User: The target is ribosomal protein L7/L12 from Allokutzneria, possibly just one domain of it.

Target sequence: MKIVPEGCDEFDVILLDAPGPRTPTLRIIREVTGWSIAEAREKIDNTPVLLLEATRKWRADQLKRRLADVGAKAEVRASE

Starting nanobody, numbered sequentially along the chain: EVQLVESGGGLVQAGGSLRLSCAASGRTNIIKAMGWFRQAPGKERTFVARISWLSGVTYYADSVKGRFTISRDNAKNTVYLQMNSLKPEDTAIYYCAAKGILVGGGTYDYWGQGTQVTVSS

In silico complex, binder last:
Amino acid sequence: MKIVPEGCDEFDVILLDAPGPRTPTLRIIREVTGWSIAEAREKIDNTPVLLLEATRKWRADQLKRRLADVGAKAEVRASE
Amino acid sequence: EVQLVESGGGLVQAGGSLRLSCAASGRTNIIKAMGWFRQAPGKERTFVARISWLSGVTYYADSVKGRFTISRDNAKNTVYLQMNSLKPEDTAIYYCAAKGILVGGGTYDYWGQGTQVTVSS
């Protein structure tokens, strides 16, 4: 039997803006989404866009920090 | 803004099938989920089905489980509702709805004009 963790709150990560260098931002986004380079480029040009849905808080926060380190702005929101 | 246009409604005999479509246009990058609601005459609008845009996870109202299937074609920004084994109680106006990625809570921000489904005995 699998134990359901306490605090099964889930979070979304939304890319709000990516004004910084494209290559590092694309690399991070493709790593977490699995998108092709072409799809990731289109998404960066059409913010806001959902990057992760219903993930753990620590993973959402980590992605937000990684994006901030390369000049991209993201928001972590409770998933619904 | 996002615009939603439903199609595929009509008259069908009990036991029959219909497929509804909902095409989204405009700022479709902000869509998190799309779904179907229905409203019978004199009744409140009720949830039917939804599909998450990114993950494809589906949810159904108990009254339609096993009979209705929601699906999506992200390339066409379109969702479908396949309705099988239709019953007279499924008679309603069916509304497509979309939830935006920046909206909190369980609210749906965008609504179509609706398409009539009538199931005769």

Expert: All structures and effects on binding here are computed predictions, not measurements.

User: With Asn29 to Leu, Leu54 to Tyr and Gly105 to Asn, would the nanobody hold the target more firmly?

Expert: No, far less firmly in the prediction, so the starting design remains the template. Asn29 in CDR1 hydrogen-bonds to the backbone of target Asn46 and Pro48, which a leucine side chain cannot do. Leu54 in CDR2 rests on target Leu50 and Leu52, while Gly105 in CDR3 only grazes target Glu80. The variant has no reliable pose, and no single mutation can be blamed.

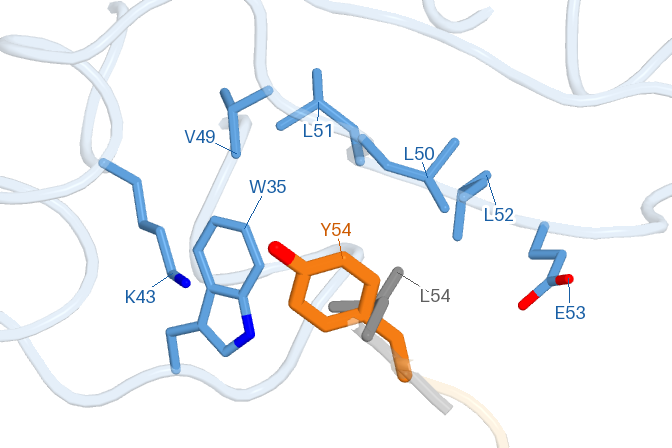
Leu54 to Tyr near target Leu50 and Leu52, with the old side chain gray, the new one orange and target residues blue. The close-ups each come from a single predicted structure, whose polar contacts are dashed; the text follows the consensus of the predictions, so the two can differ.

User: Does the variant with Leu102 to Pro and Gly106 to Ala, both in CDR3, lose affinity?

Expert: No, predicted affinity is preserved, and the template stays. Leu102 lies against target Ile14 and Pro48, and its backbone hydrogen-bonds to target Arg77. Proline trades these contacts for packing against Arg77, which may compensate. Ala106 loses only a faint touch on target Glu80.

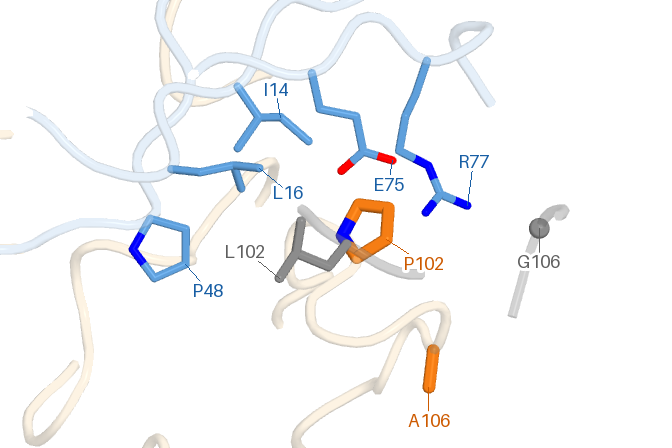
Leu102 to Pro and Gly106 to Ala, with target Ile14, Pro48 and Arg77.

User: Would Ser52 to Gly, in CDR2, bind better or worse than the template?

Expert: Far worse, as modelled. Ser52 hydrogen-bonds to target Glu53. Glycine has no hydroxyl to offer, and no dependable pose emerges, suggesting that this bond helps anchor the nanobody.

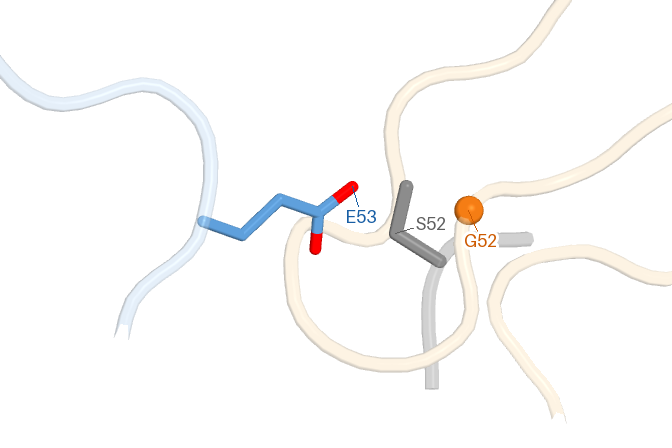
Ser52 to Gly beside target Glu53.

User: Is binding diminished by Ile30 to Leu, in CDR1?

Expert: No, predicted binding is enhanced, and this becomes the template. Both residues sit against target Pro48, so the contacts don't explain the gain. Leucine's different branching may suit the ring better.

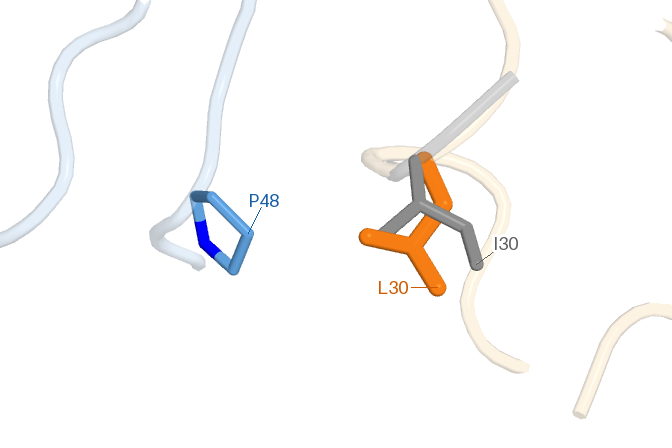
Ile30 to Leu beside target Pro48.

User: If the Gly104 to Arg variant were built, would it beat the template?

Expert: Probably not; they are predicted to be even, and glycine stays. This CDR3 glycine only brushes target Arg77 and Glu80, and arginine finds no lasting partner.

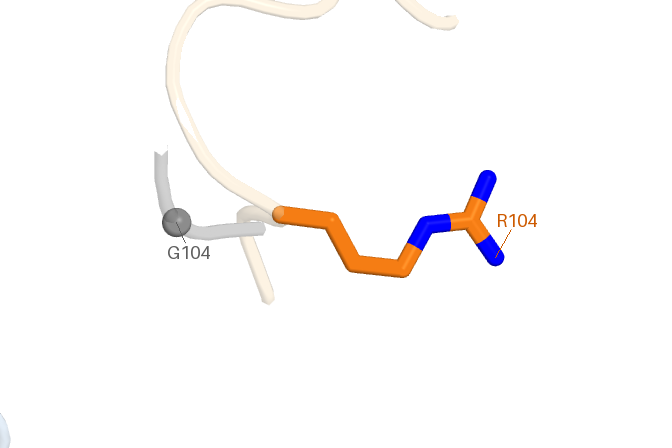
Gly104 to Arg, with no target residue close enough to draw.

User: Would Leu54 to Val give a firmer hold?

Expert: No, the computed hold is weaker. Leucine spans target Leu50 and Leu52, but the shorter valine reaches only Leu50, probably leaving this hydrophobic patch less covered. Nanobody Ser55 gains a hydrogen bond to target Glu53, while nanobody Lys99 loses one to the backbone of target Glu80.

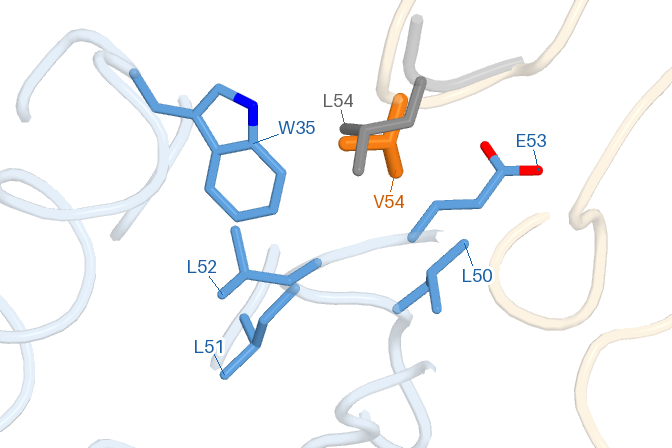
Leu54 to Val near target Leu50 and Leu52.

User: Does Leu54 to Trp cost affinity?

Expert: Yes, predicted affinity drops. Tryptophan leaves both target leucines and leans on target Glu53 instead, and the nanobody's Lys99 bond is again lost. With smaller and larger residues both falling short, the patch seems to favor leucine's size and shape.

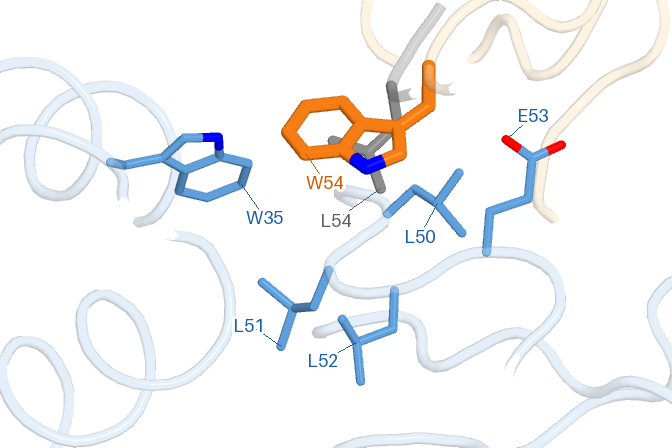
Leu54 to Trp near target Leu50, Leu52 and Glu53.

User: Is a variant with Ile101 to Arg, Leu102 to Glu and Gly106 to Ser better or worse?

Expert: Far worse in the prediction, with no trustworthy pose. Ile101 in CDR3 nestles among target Ile14, Pro48, Val49 and Leu50, and Leu102 shares part of that surface. Burying charges there is probably costly, though the three mutations cannot be separated.

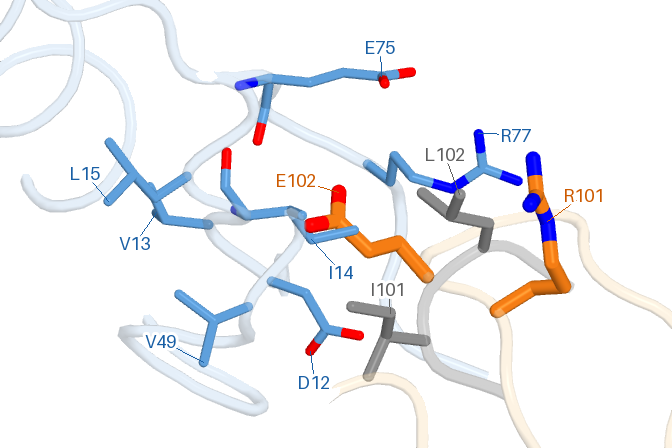
Ile101 to Arg and Leu102 to Glu, laid onto the template's pose, near target Ile14, Val49 and Arg77.

User: Do Leu54 to Val, Leu102 to Ala and Gly106 to Leu together diminish binding?

Expert: Yes, predicted binding is greatly diminished, and the pose becomes uncertain. Valine at 54 already hurts alone. Alanine probably strips further packing from target Ile14 and Pro48, and leucine adds bulk where glycine skims target Glu80, but their shares are unknown.

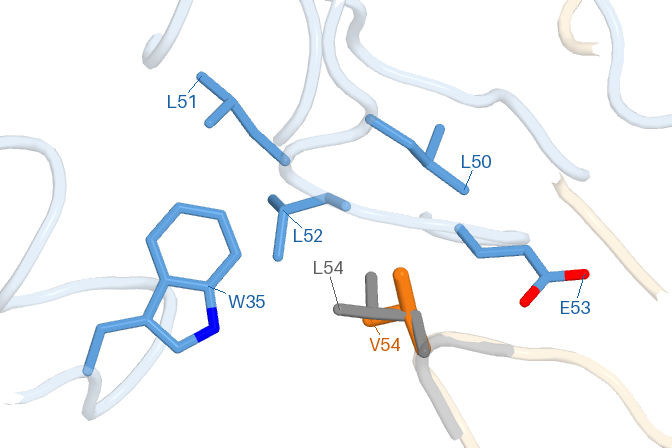
Leu54 to Val, one of this variant's mutations, near target Leu50 and Leu52.

User: Would Ser55 to Asn, in CDR2, beat the template?

Expert: Probably not; the prediction is a tie, so serine stays. In the template it makes only glancing contact with target Glu53, and the similarly polar asparagine does the same.

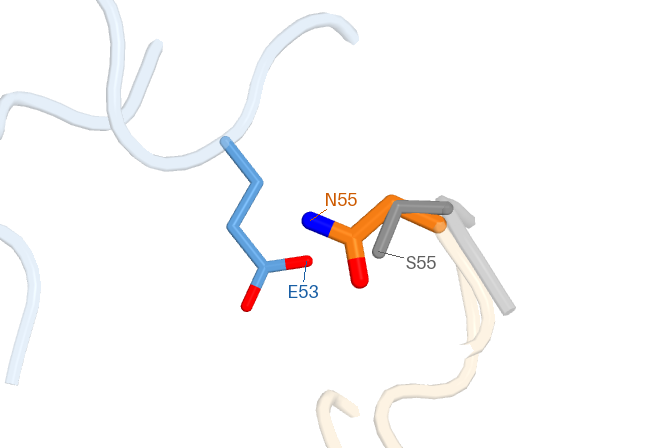
Ser55 to Asn beside target Glu53.

User: Would the nanobody grip more firmly with Leu102 to Asn?

Expert: No, a looser grip is expected. Asparagine gives up leucine's packing and backbone bond, and merely grazes target Pro48 and Arg77. Nanobody Ile101 takes over the Arg77 bond but slips off target Leu50, while nanobody Ser55 gains its bond to the target and Lys99 loses its own. A polar amide seems poorly suited to this greasy surface.

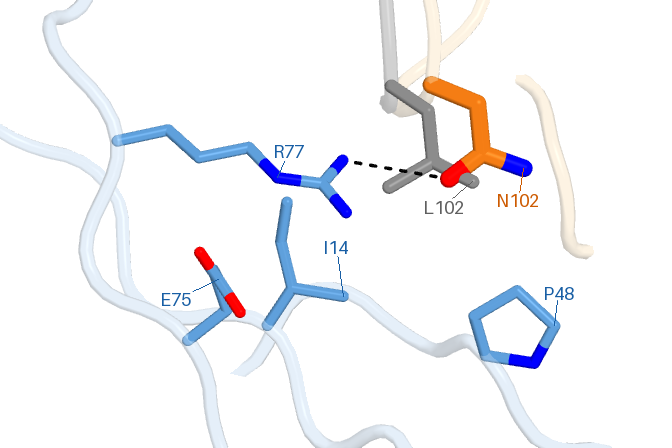
Leu102 to Asn near target Ile14, Pro48 and Arg77.

User: Is affinity lost with Asn29 to Thr, Lys32 to Ser and Gly106 to Ser?

Expert: Yes, predicted affinity falls sharply, and no convincing pose remains. Lys32 in CDR1 forms a salt bridge with target Asp12 and lies against target Glu53, whereas serine is short and uncharged. Threonine may also miss Asn29's bonds to the target backbone. Either could matter, and a role for Ser106 cannot be excluded.

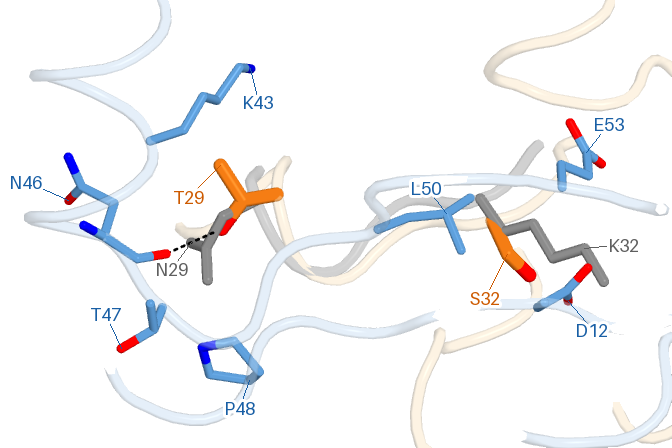
Asn29 to Thr and Lys32 to Ser near target Asp12, Asn46, Pro48 and Glu53.

User: Would Met34 to Ile, in CDR1, bind better or worse?

Expert: Better, as modelled, and it becomes the template. Neither residue makes lasting contact with the target, though nanobody Ser55 regains its hydrogen bond to target Glu53. Position 34 usually points into a nanobody's core, so isoleucine may help by settling the loops.

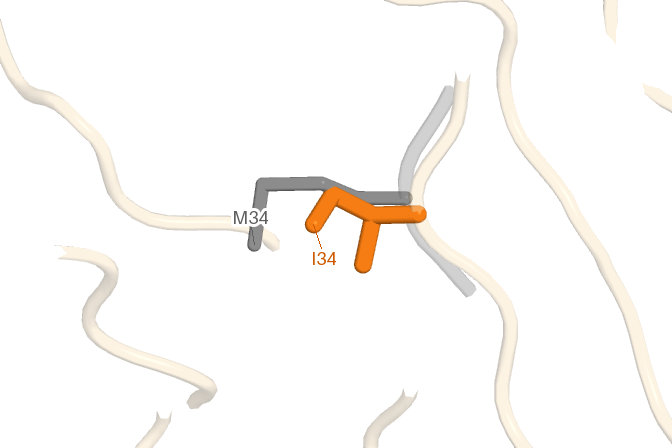
Met34 to Ile, with no target residue close enough to draw.

User: Is binding diminished with Leu102 to Phe and Val103 to Ser?

Expert: No, computed binding is enhanced, and both are carried forward. In the current template, Leu102 packs only against target Ile14. Phenylalanine also covers target Leu16, Pro48 and Arg77 and keeps the backbone bond to Arg77, although nanobody Ile101 loses target Leu50. Position 103 hardly meets Arg77 either way. The ring's broader coverage is a plausible cause, but it is not tested alone.

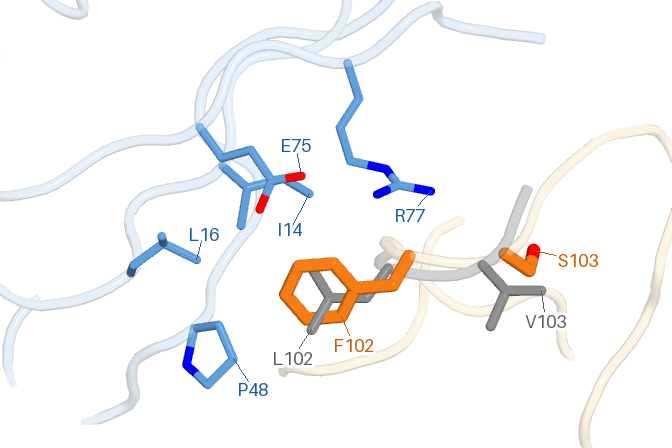
Leu102 to Phe and Val103 to Ser near target Ile14, Leu16, Pro48 and Arg77.

User: Would Ser55 to Thr, Val57 to Ser and Gly104 to Arg together beat the template?

Expert: Most likely, yes, by the prediction, and all three join the template. The contacts don't say why. Position 55 only skims target Glu53 before and after, and position 57 in CDR2 stays off the target. Arg104 trades glycine's light touch on target Glu80 for a place near the like charge of target Arg77, normally a drawback.

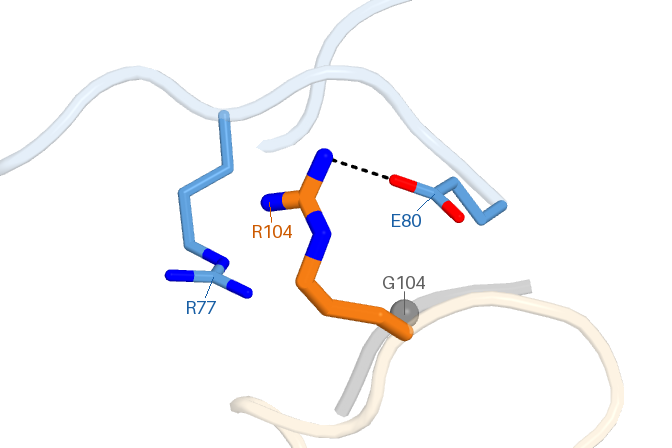
Gly104 to Arg near target Arg77 and Glu80.

User: Would Ser52 to Tyr make the hold firmer?

Expert: No, the predicted hold is far weaker. Tyrosine presses against target Glu53 but loses serine's hydrogen bond to it, even as nanobody Thr55 gains packing and a bond there. The ring probably puts its hydroxyl too far out to stand in for serine's.

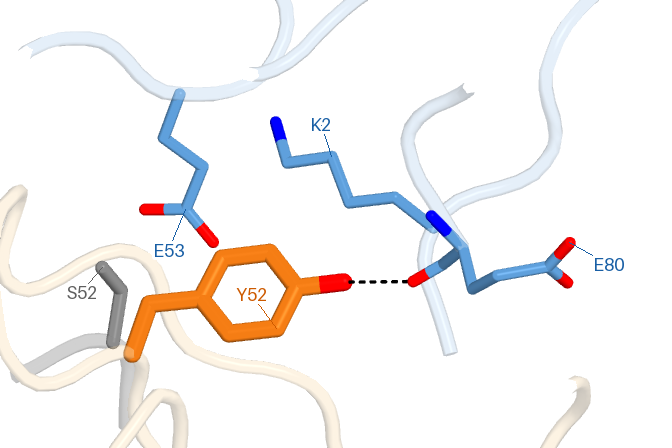
Ser52 to Tyr near target Lys2, Glu53 and Glu80.

User: Does the variant with Ser52 to Arg, Ser57 to Ile and Arg104 to Gly lose affinity?

Expert: Yes, predicted affinity declines. Arg52 replaces the hydrogen bond with packing and a salt bridge to target Glu53, Ile57 stays clear of the target, and Gly104 removes the like charge near target Arg77. The loss despite these apparent benefits fits a preference for a small hydroxyl at 52, though the other mutations may contribute.

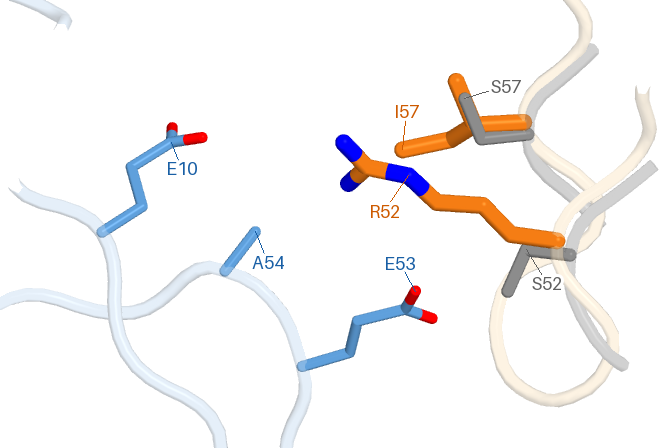
Ser52 to Arg and Ser57 to Ile, with target Glu10, Glu53 and Ala54.

User: Which design is best overall?

Expert: The one carrying Ile30 to Leu, Met34 to Ile, Ser55 to Thr, Val57 to Ser, Leu102 to Phe, Val103 to Ser and Gly104 to Arg. It is predicted to bind far better than the starting design, with a confidently modelled interface.

Its sequence: EVQLVESGGGLVQAGGSLRLSCAASGRTNLIKAIGWFRQAPGKERTFVARISWLTGSTYYADSVKGRFTISRDNAKNTVYLQMNSLKPEDTAIYYCAAKGIFSRGGTYDYWGQGTQVTVSS

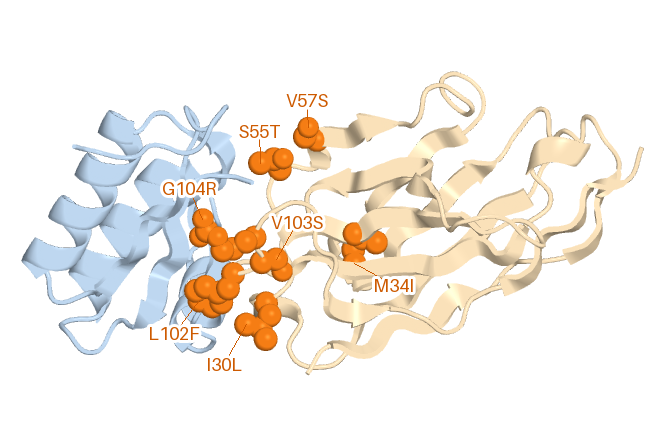
The final complex, with the target pale blue, the nanobody pale orange and side chains that differ from the start as orange spheres.

User: What does this target want from a binder?

Expert: The predictions favor well-fitted hydrophobic side chains on its exposed strands and neighboring loop. Nanobody Leu30 sits on target Pro48, Leu54 on target Trp35, Leu50 and Leu52, Ile101 on target Ile14, Pro48 and Val49, and Phe102 across target Ile14, Leu16, Pro48 and Arg77. Away from the interface, isoleucine is favored at nanobody position 34.

Around that surface they favor precise polar contacts, above all the small hydroxyl of nanobody Ser52 on target Glu53. Nanobody Lys32 pairs with target Asp12 and Asn29 bonds to the target backbone, though neither is mutated alone. Nanobody Lys99 and the backbone of Gly105 hold target Glu80.

They disfavor removing or enlarging the side chain at nanobody position 52, valine or tryptophan at 54, asparagine at 102, and probably charges at 101 and 102.